Side-chain changes in a minibinder against a spider RNase H-like domain

An arginine on a loop stands out in this site, which otherwise consists largely of strands bearing glycine, valine and aromatic residues. The target is the reverse transcriptase RNase H-like domain-containing protein of Araneus ventricosus, and the binder is a helical protein of 93 residues. All structures and binding effects described here are computational predictions, and none is an experimental measurement.

Target sequence: MAKATLLYHPSVDAKLALVTDSRDFAMGGVLQEISSNGPKPLGFFPKKLSPTQCKYSTYDRELLAAYSAIQHFRHLLEARVFTLYVDHKPLIFAFKQKQGKATPRRLKQLDFISQFTTDIKCLPGKGNVVADTLSRICEIQFSSLSDLEL

Starting binder: MTKQELIDLIVERYSEVLKAIKKDPKKAKKEVKKLKKEVKKLVSDLPEKITEEDGNEVFERLFNVFVKELGKNYLQYMNLIFDVMDVLVEANQ

Co-folded model of the target and the binder:
């Protein structure tokens, strides 16, 4: 798949959000402009996983998705403030803590992402009661310990 | 069927699913899977290739429906947009 072209040039002052995801056979990113008029789509990064990448753990596939999406949109993201949304909570903790025995690949990818943003959040829970409850429990836990962001 | 007719069909059918997602997310998820199979066949039979511009048109049109229908909750369902767009990723491979 060729690199995605942006649908629109974002306004100079607008905040950006990058949402990334991985699935069994593919990964992707959606770049959005956040304004008073709501989110506006800027671009979509789709990519099929290689056979080796399909065998990665959930953690490593989600990390790869974030890394690859930022590389894809690099030309825009280098100079902008943006929030990165991921769908794998343990990955968020990896960015906030020093890595003890992380592999060289993980360290490289985490370091790269950290150069672009430290505003990394988990996607909200889905619309069912169990997923929503777990998301709320995580928020309560962090709020009561410190004013940490999710 | 022309490429543009297929693009319009994809947007129309998935828009109907996205409009129903809050009321019945299980049914919407089933419909996305069903439509994915149907669309994959139609794309594979299409004599013209699906281009990046075609994918961007589908993405933009569906994302706008998605945000309109879900409002503040749209982030909660982002994986469905990825699932919908996967049909075009597979067809372009």

The binder meets the target with helices 3 and 4. Each design is made from, and compared with, the parent sequence, meaning the best one so far.

Glu52Tyr + Asn79Glu is predicted to be severely damaging. In the parent, Glu52 on helix 3 only grazes target Thr5, and Asn79 on helix 4 grazes target Asp21 and Lys126. The variant cannot be placed reliably. Glu79 might repel Asp21, but such marginal contacts do not establish a cause.

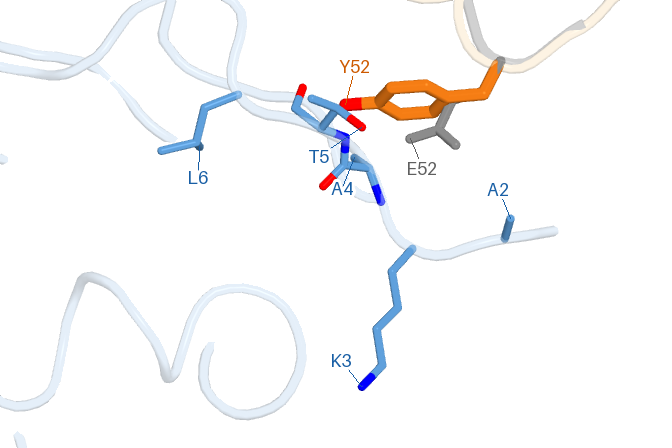
Glu52Tyr is overlaid on the parent pose, with the old side chain gray, the new one orange and target residues Ala2 to Leu6 blue. Each close-up shows one of several predicted models, with close polar atoms joined by dashes; the text goes by what most predictions agree on, which may be fewer bonds.

Glu52Leu + Leu75Ala scores far below the parent sequence, with no dependable binding mode. Binder Leu75 originally rests against target Tyr85, Leu123 and Pro124. Alanine probably leaves this hydrophobic patch underfilled, although the change at position 52 may also contribute.

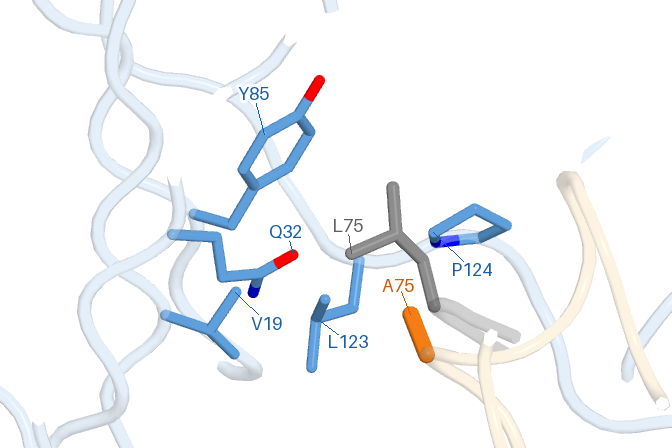
Leu75Ala is overlaid on the parent pose near target Tyr85, Leu123 and Pro124.

Asn56Phe is expected to be a much weaker binder. The asparagine, on helix 3, lies against target Leu7, whereas the variant has no well-defined placement. A leucine neighbor would normally suit phenylalanine, so the difficulty may be a lack of room for the ring.

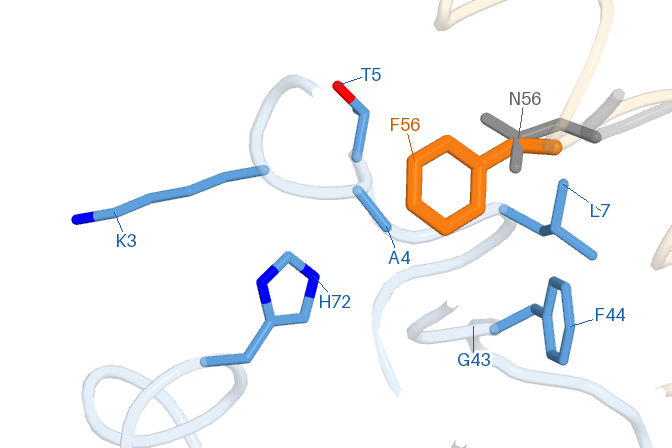
Asn56Phe is overlaid on the parent pose beside target Thr5, Leu7 and Phe44.

Glu60Asn + Tyr74Met is predicted to be very damaging, and its binding geometry is unresolved. Binder Glu60 contacts target Leu7 and hydrogen-bonds to Tyr8, while binder Tyr74 contacts target Pro39 and hydrogen-bonds to Gln32. Asparagine has less reach and methionine lacks a hydroxyl, so either change could be responsible.

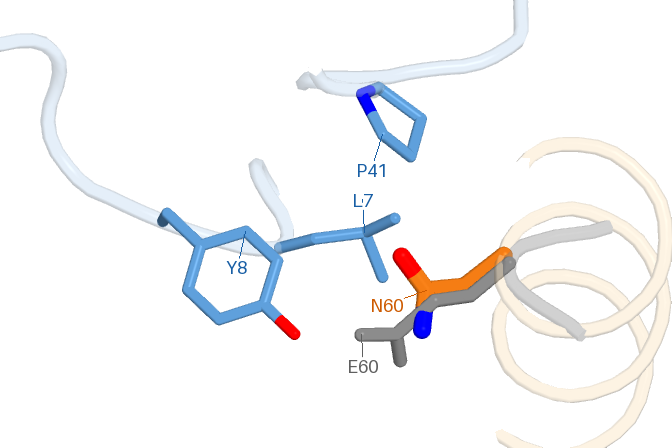
Glu60Asn is overlaid on the parent pose with target Leu7, Tyr8 and Pro41.

Asp86Phe is expected to be a stronger binder and becomes the parent sequence. The aspartate on helix 4 forms a salt bridge with target Arg23. In a shifted pose, phenylalanine lies against Arg23, Ala26, Met27 and Gly28. Small residues such as alanine and glycine leave the backbone accessible, and covering that surface with a flat ring apparently outweighs the lost charge pair.

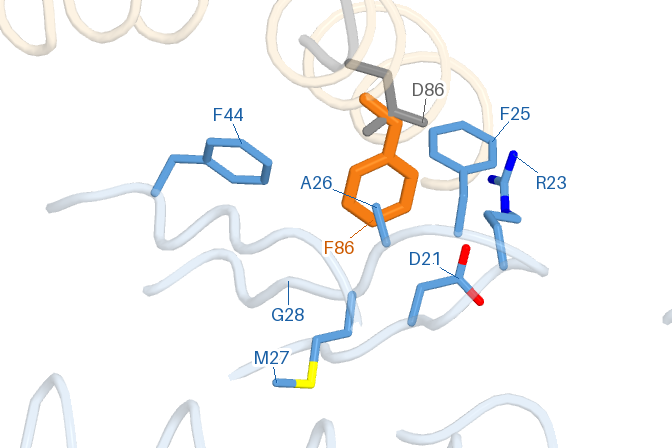
Asp86Phe is shown with target Arg23, Ala26, Met27 and Gly28.

Asn79Ser scores about level with the parent and is not retained. Both residues make a backbone hydrogen bond with target Arg23, which may explain why another small polar residue serves. The binder moves, and its Gln76 leaves target Gly125 and Lys126 at no evident cost.

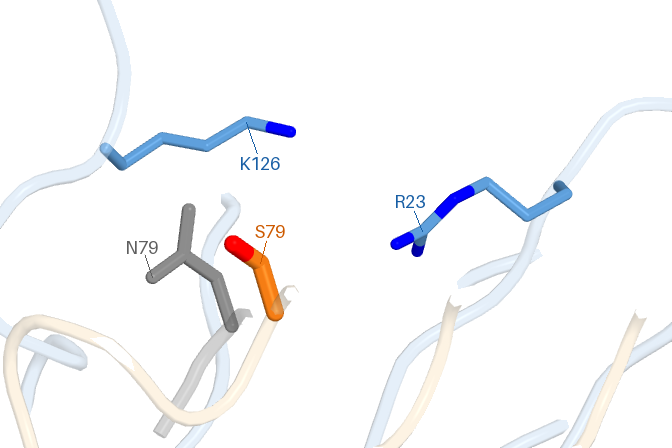
Asn79Ser appears beside target Arg23 and Lys126.

Glu60Trp + Phe86Ser scores far below the parent. As the pose shifts, Trp60 reaches target Leu7, Pro41 and Phe44 but forgoes the Tyr8 hydrogen bond. Ser86 touches only target Arg23, giving up Ala26 through Gly28. Loss of the ring at 86 is a plausible cause, though this pair does not isolate it.

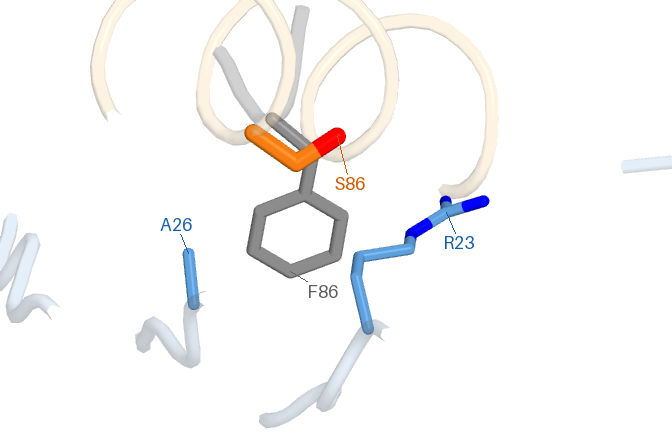
Phe86Ser is shown near target Arg23 and Ala26, with the parent overlaid on the new pose.

Glu60Val is predicted to be tolerated, without a gain, so glutamate stays. Valine keeps the contact with target Leu7 but loses Tyr8, and binder Gln76 and Met78 shed contacts as the pose adjusts. The hydrogen bond to Tyr8 therefore seems dispensable.

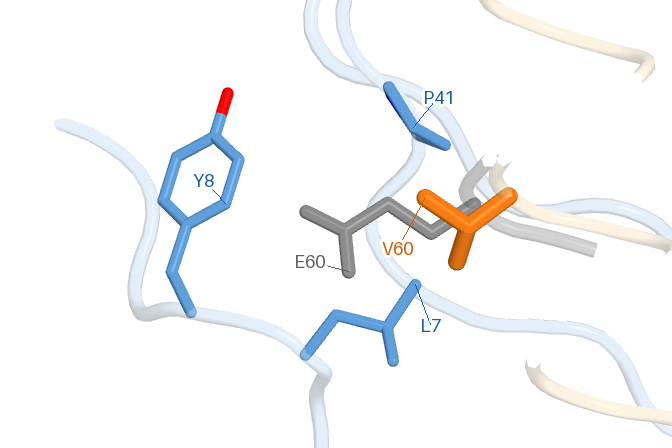
Glu60Val is drawn with target Leu7, Tyr8 and Pro41.

Asp83Asn + Met85Asn is expected to be a far weaker binder. On helix 4, position 83 trades its salt bridge with target Arg23 for a contact with target Glu149. Position 85 still meets target Phe44, but presents a polar amide to the ring. The binder shifts, losing contacts made by its Asn56, Phe63 and Leu75. Lost charge, reduced hydrophobicity or both could account for the result.

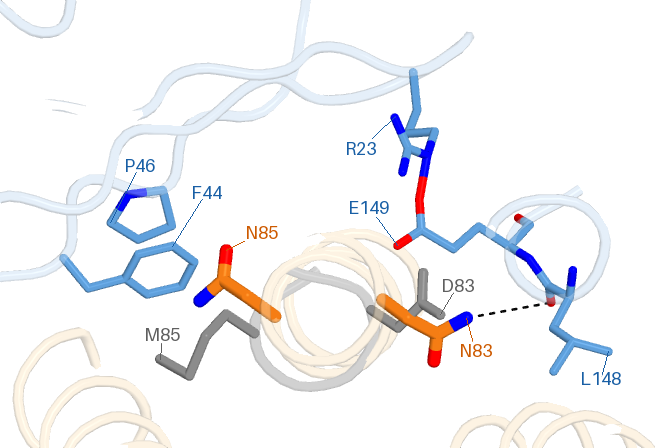
Asp83Asn + Met85Asn is shown with target Arg23, Phe44, Pro46 and Glu149.

Tyr74Ser scores below the parent. Tyrosine, early in helix 4, lies against target Gln32 and Pro39 and hydrogen-bonds to the glutamine, whereas serine scarcely reaches Pro39. A hydroxyl alone seems insufficient without the ring that positions it and supplies packing surface.

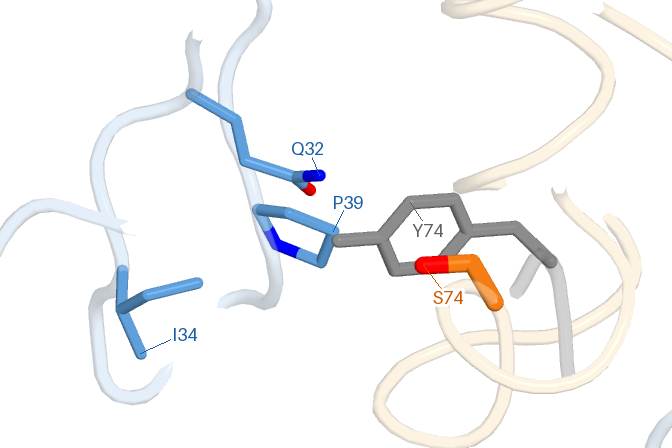
Tyr74Ser appears with target Gln32, Ile34 and Pro39.

Phe86Glu is predicted to be strongly damaging. Glutamate forms a salt bridge with target Arg23 and touches Ala26, but no longer covers Met27 or Gly28. This single change supports the inference that broad nonpolar contact matters more here than complementary charge.

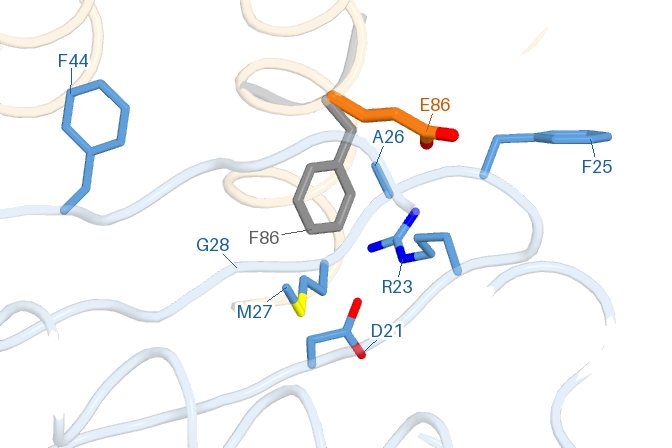
Phe86Glu is drawn with target Arg23, Ala26, Met27 and Gly28.

Asn92Gln is predicted to be advantageous and is carried forward. Neither amide, at the end of helix 4, makes a persistent target contact. In the altered pose, binder Asn64 gains target Pro41 and binder Val89 loses target Lys48. These differences do not clearly explain the improvement.

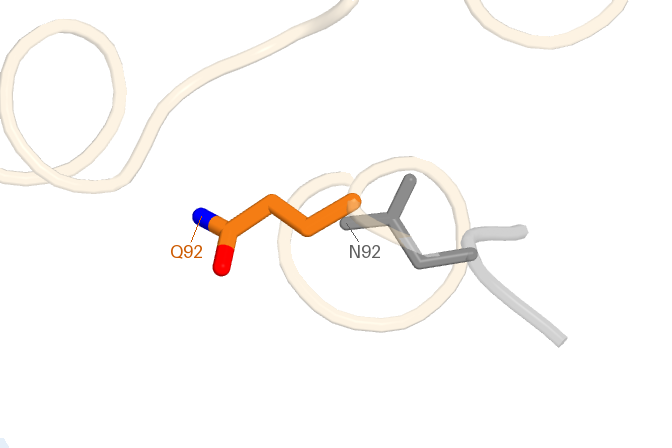
Asn92Gln is shown with no target residue near enough to draw.

Lys26Trp scores about the same as the parent and is set aside. This helix 2 position has no lasting target contact with either side chain. The binder repositions, gaining contacts through Met85 and Phe86 while its Phe59 leaves target Leu7, Val30 and Pro41, and these effects may cancel.

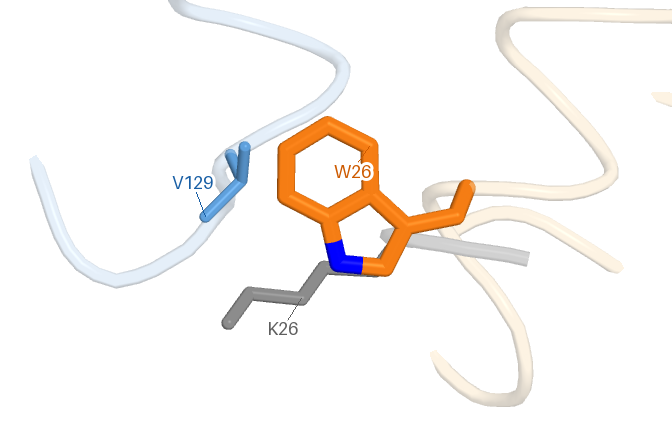
Lys26Trp is shown near target Val129, with the parent overlaid on the new pose.

Ser15Leu + Phe59Ala scores above the parent, and both changes are kept. Position 15, on helix 1, stays out of regular contact with the target. Phe59 on helix 3 touches target Leu7, Val30, Pro41, Gly43 and Phe44, of which alanine retains only Phe44. The pose shifts, bringing binder Glu60 onto target Phe44 and binder Met85 onto target Val30 and Pro46. The smaller residue may let the helices settle differently, or leucine may stabilize the binder's fold, but neither change can be credited alone.

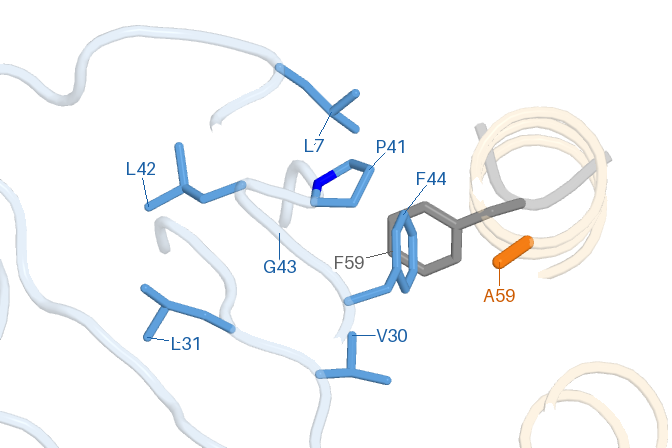
Phe59Ala is drawn with target Leu7, Val30, Pro41 and Phe44.

Leu75Phe is predicted to be neutral and is not adopted. The ring keeps target Tyr85 and Leu123 and exchanges Pro124 for Val19, which binder Met78 no longer touches. The extra bulk seems merely to redistribute hydrophobic packing.

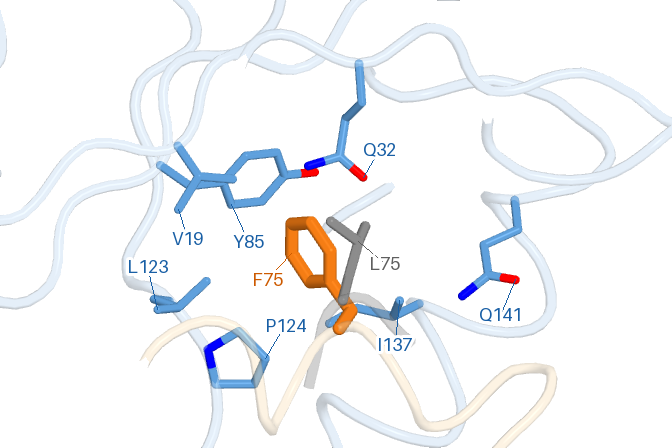
Leu75Phe appears among target Val19, Tyr85, Leu123 and Pro124.

Val67Tyr scores on a par with the parent, which stays unchanged. Valine on helix 3 already meets target Pro39, and tyrosine adds only Gly38, apparently too little to matter.

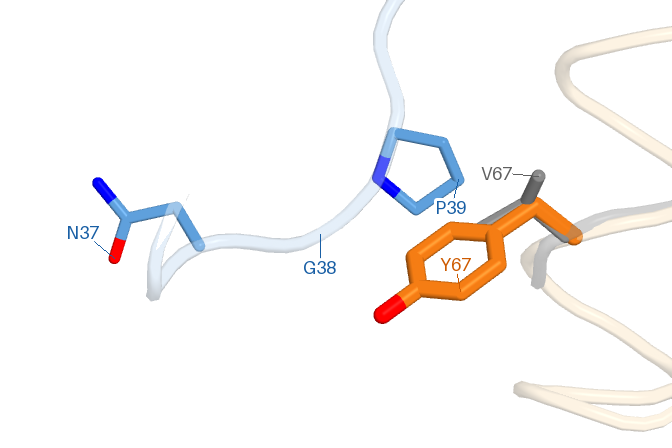
Val67Tyr is shown beside target Asn37, Gly38 and Pro39.

The best design overall is Ser15Leu + Phe59Ala + Asp86Phe + Asn92Gln. It scores far above the starting binder, and its interface is predicted with confidence.

Final binder: MTKQELIDLIVERYLEVLKAIKKDPKKAKKEVKKLKKEVKKLVSDLPEKITEEDGNEVAERLFNVFVKELGKNYLQYMNLIFDVMFVLVEAQQ

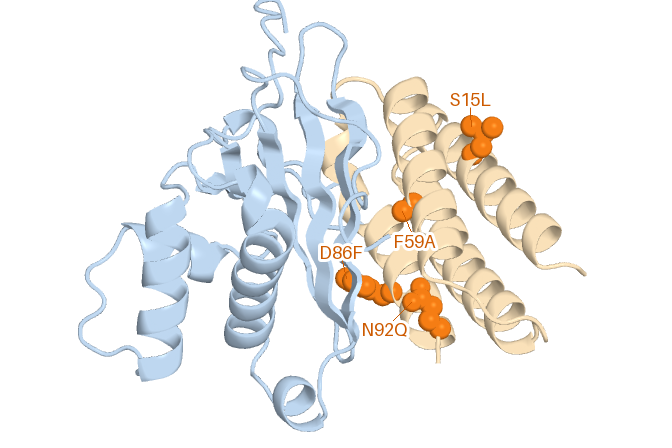
The final complex shows the target in pale blue and the binder in pale orange, with side chains that differ from the start as orange spheres.

Against this target, the predictions favor a largely hydrophobic face on helix 4. The clearest preference is for phenylalanine at binder position 86, covering target Arg23 and Ala26 through Gly28, followed by tyrosine at 74, bridging target Gln32 and Pro39. Binder Met78, Phe82 and, from helix 3, Phe63 cover the strands around target Val30, although their roles are inferred from contacts alone. Binder Asp83, paired with target Arg23, and Met85, against target Phe44, are best kept together. Position 75 accepts leucine or phenylalanine, 79 asparagine or serine, 60 glutamate or valine, and 67 valine or tyrosine, while alanine at 59 is favored in combination with leucine at 15. The predictions argue against an acidic residue at 86, even one that forms a salt bridge, against shortening Tyr74 to serine, and against phenylalanine at 56.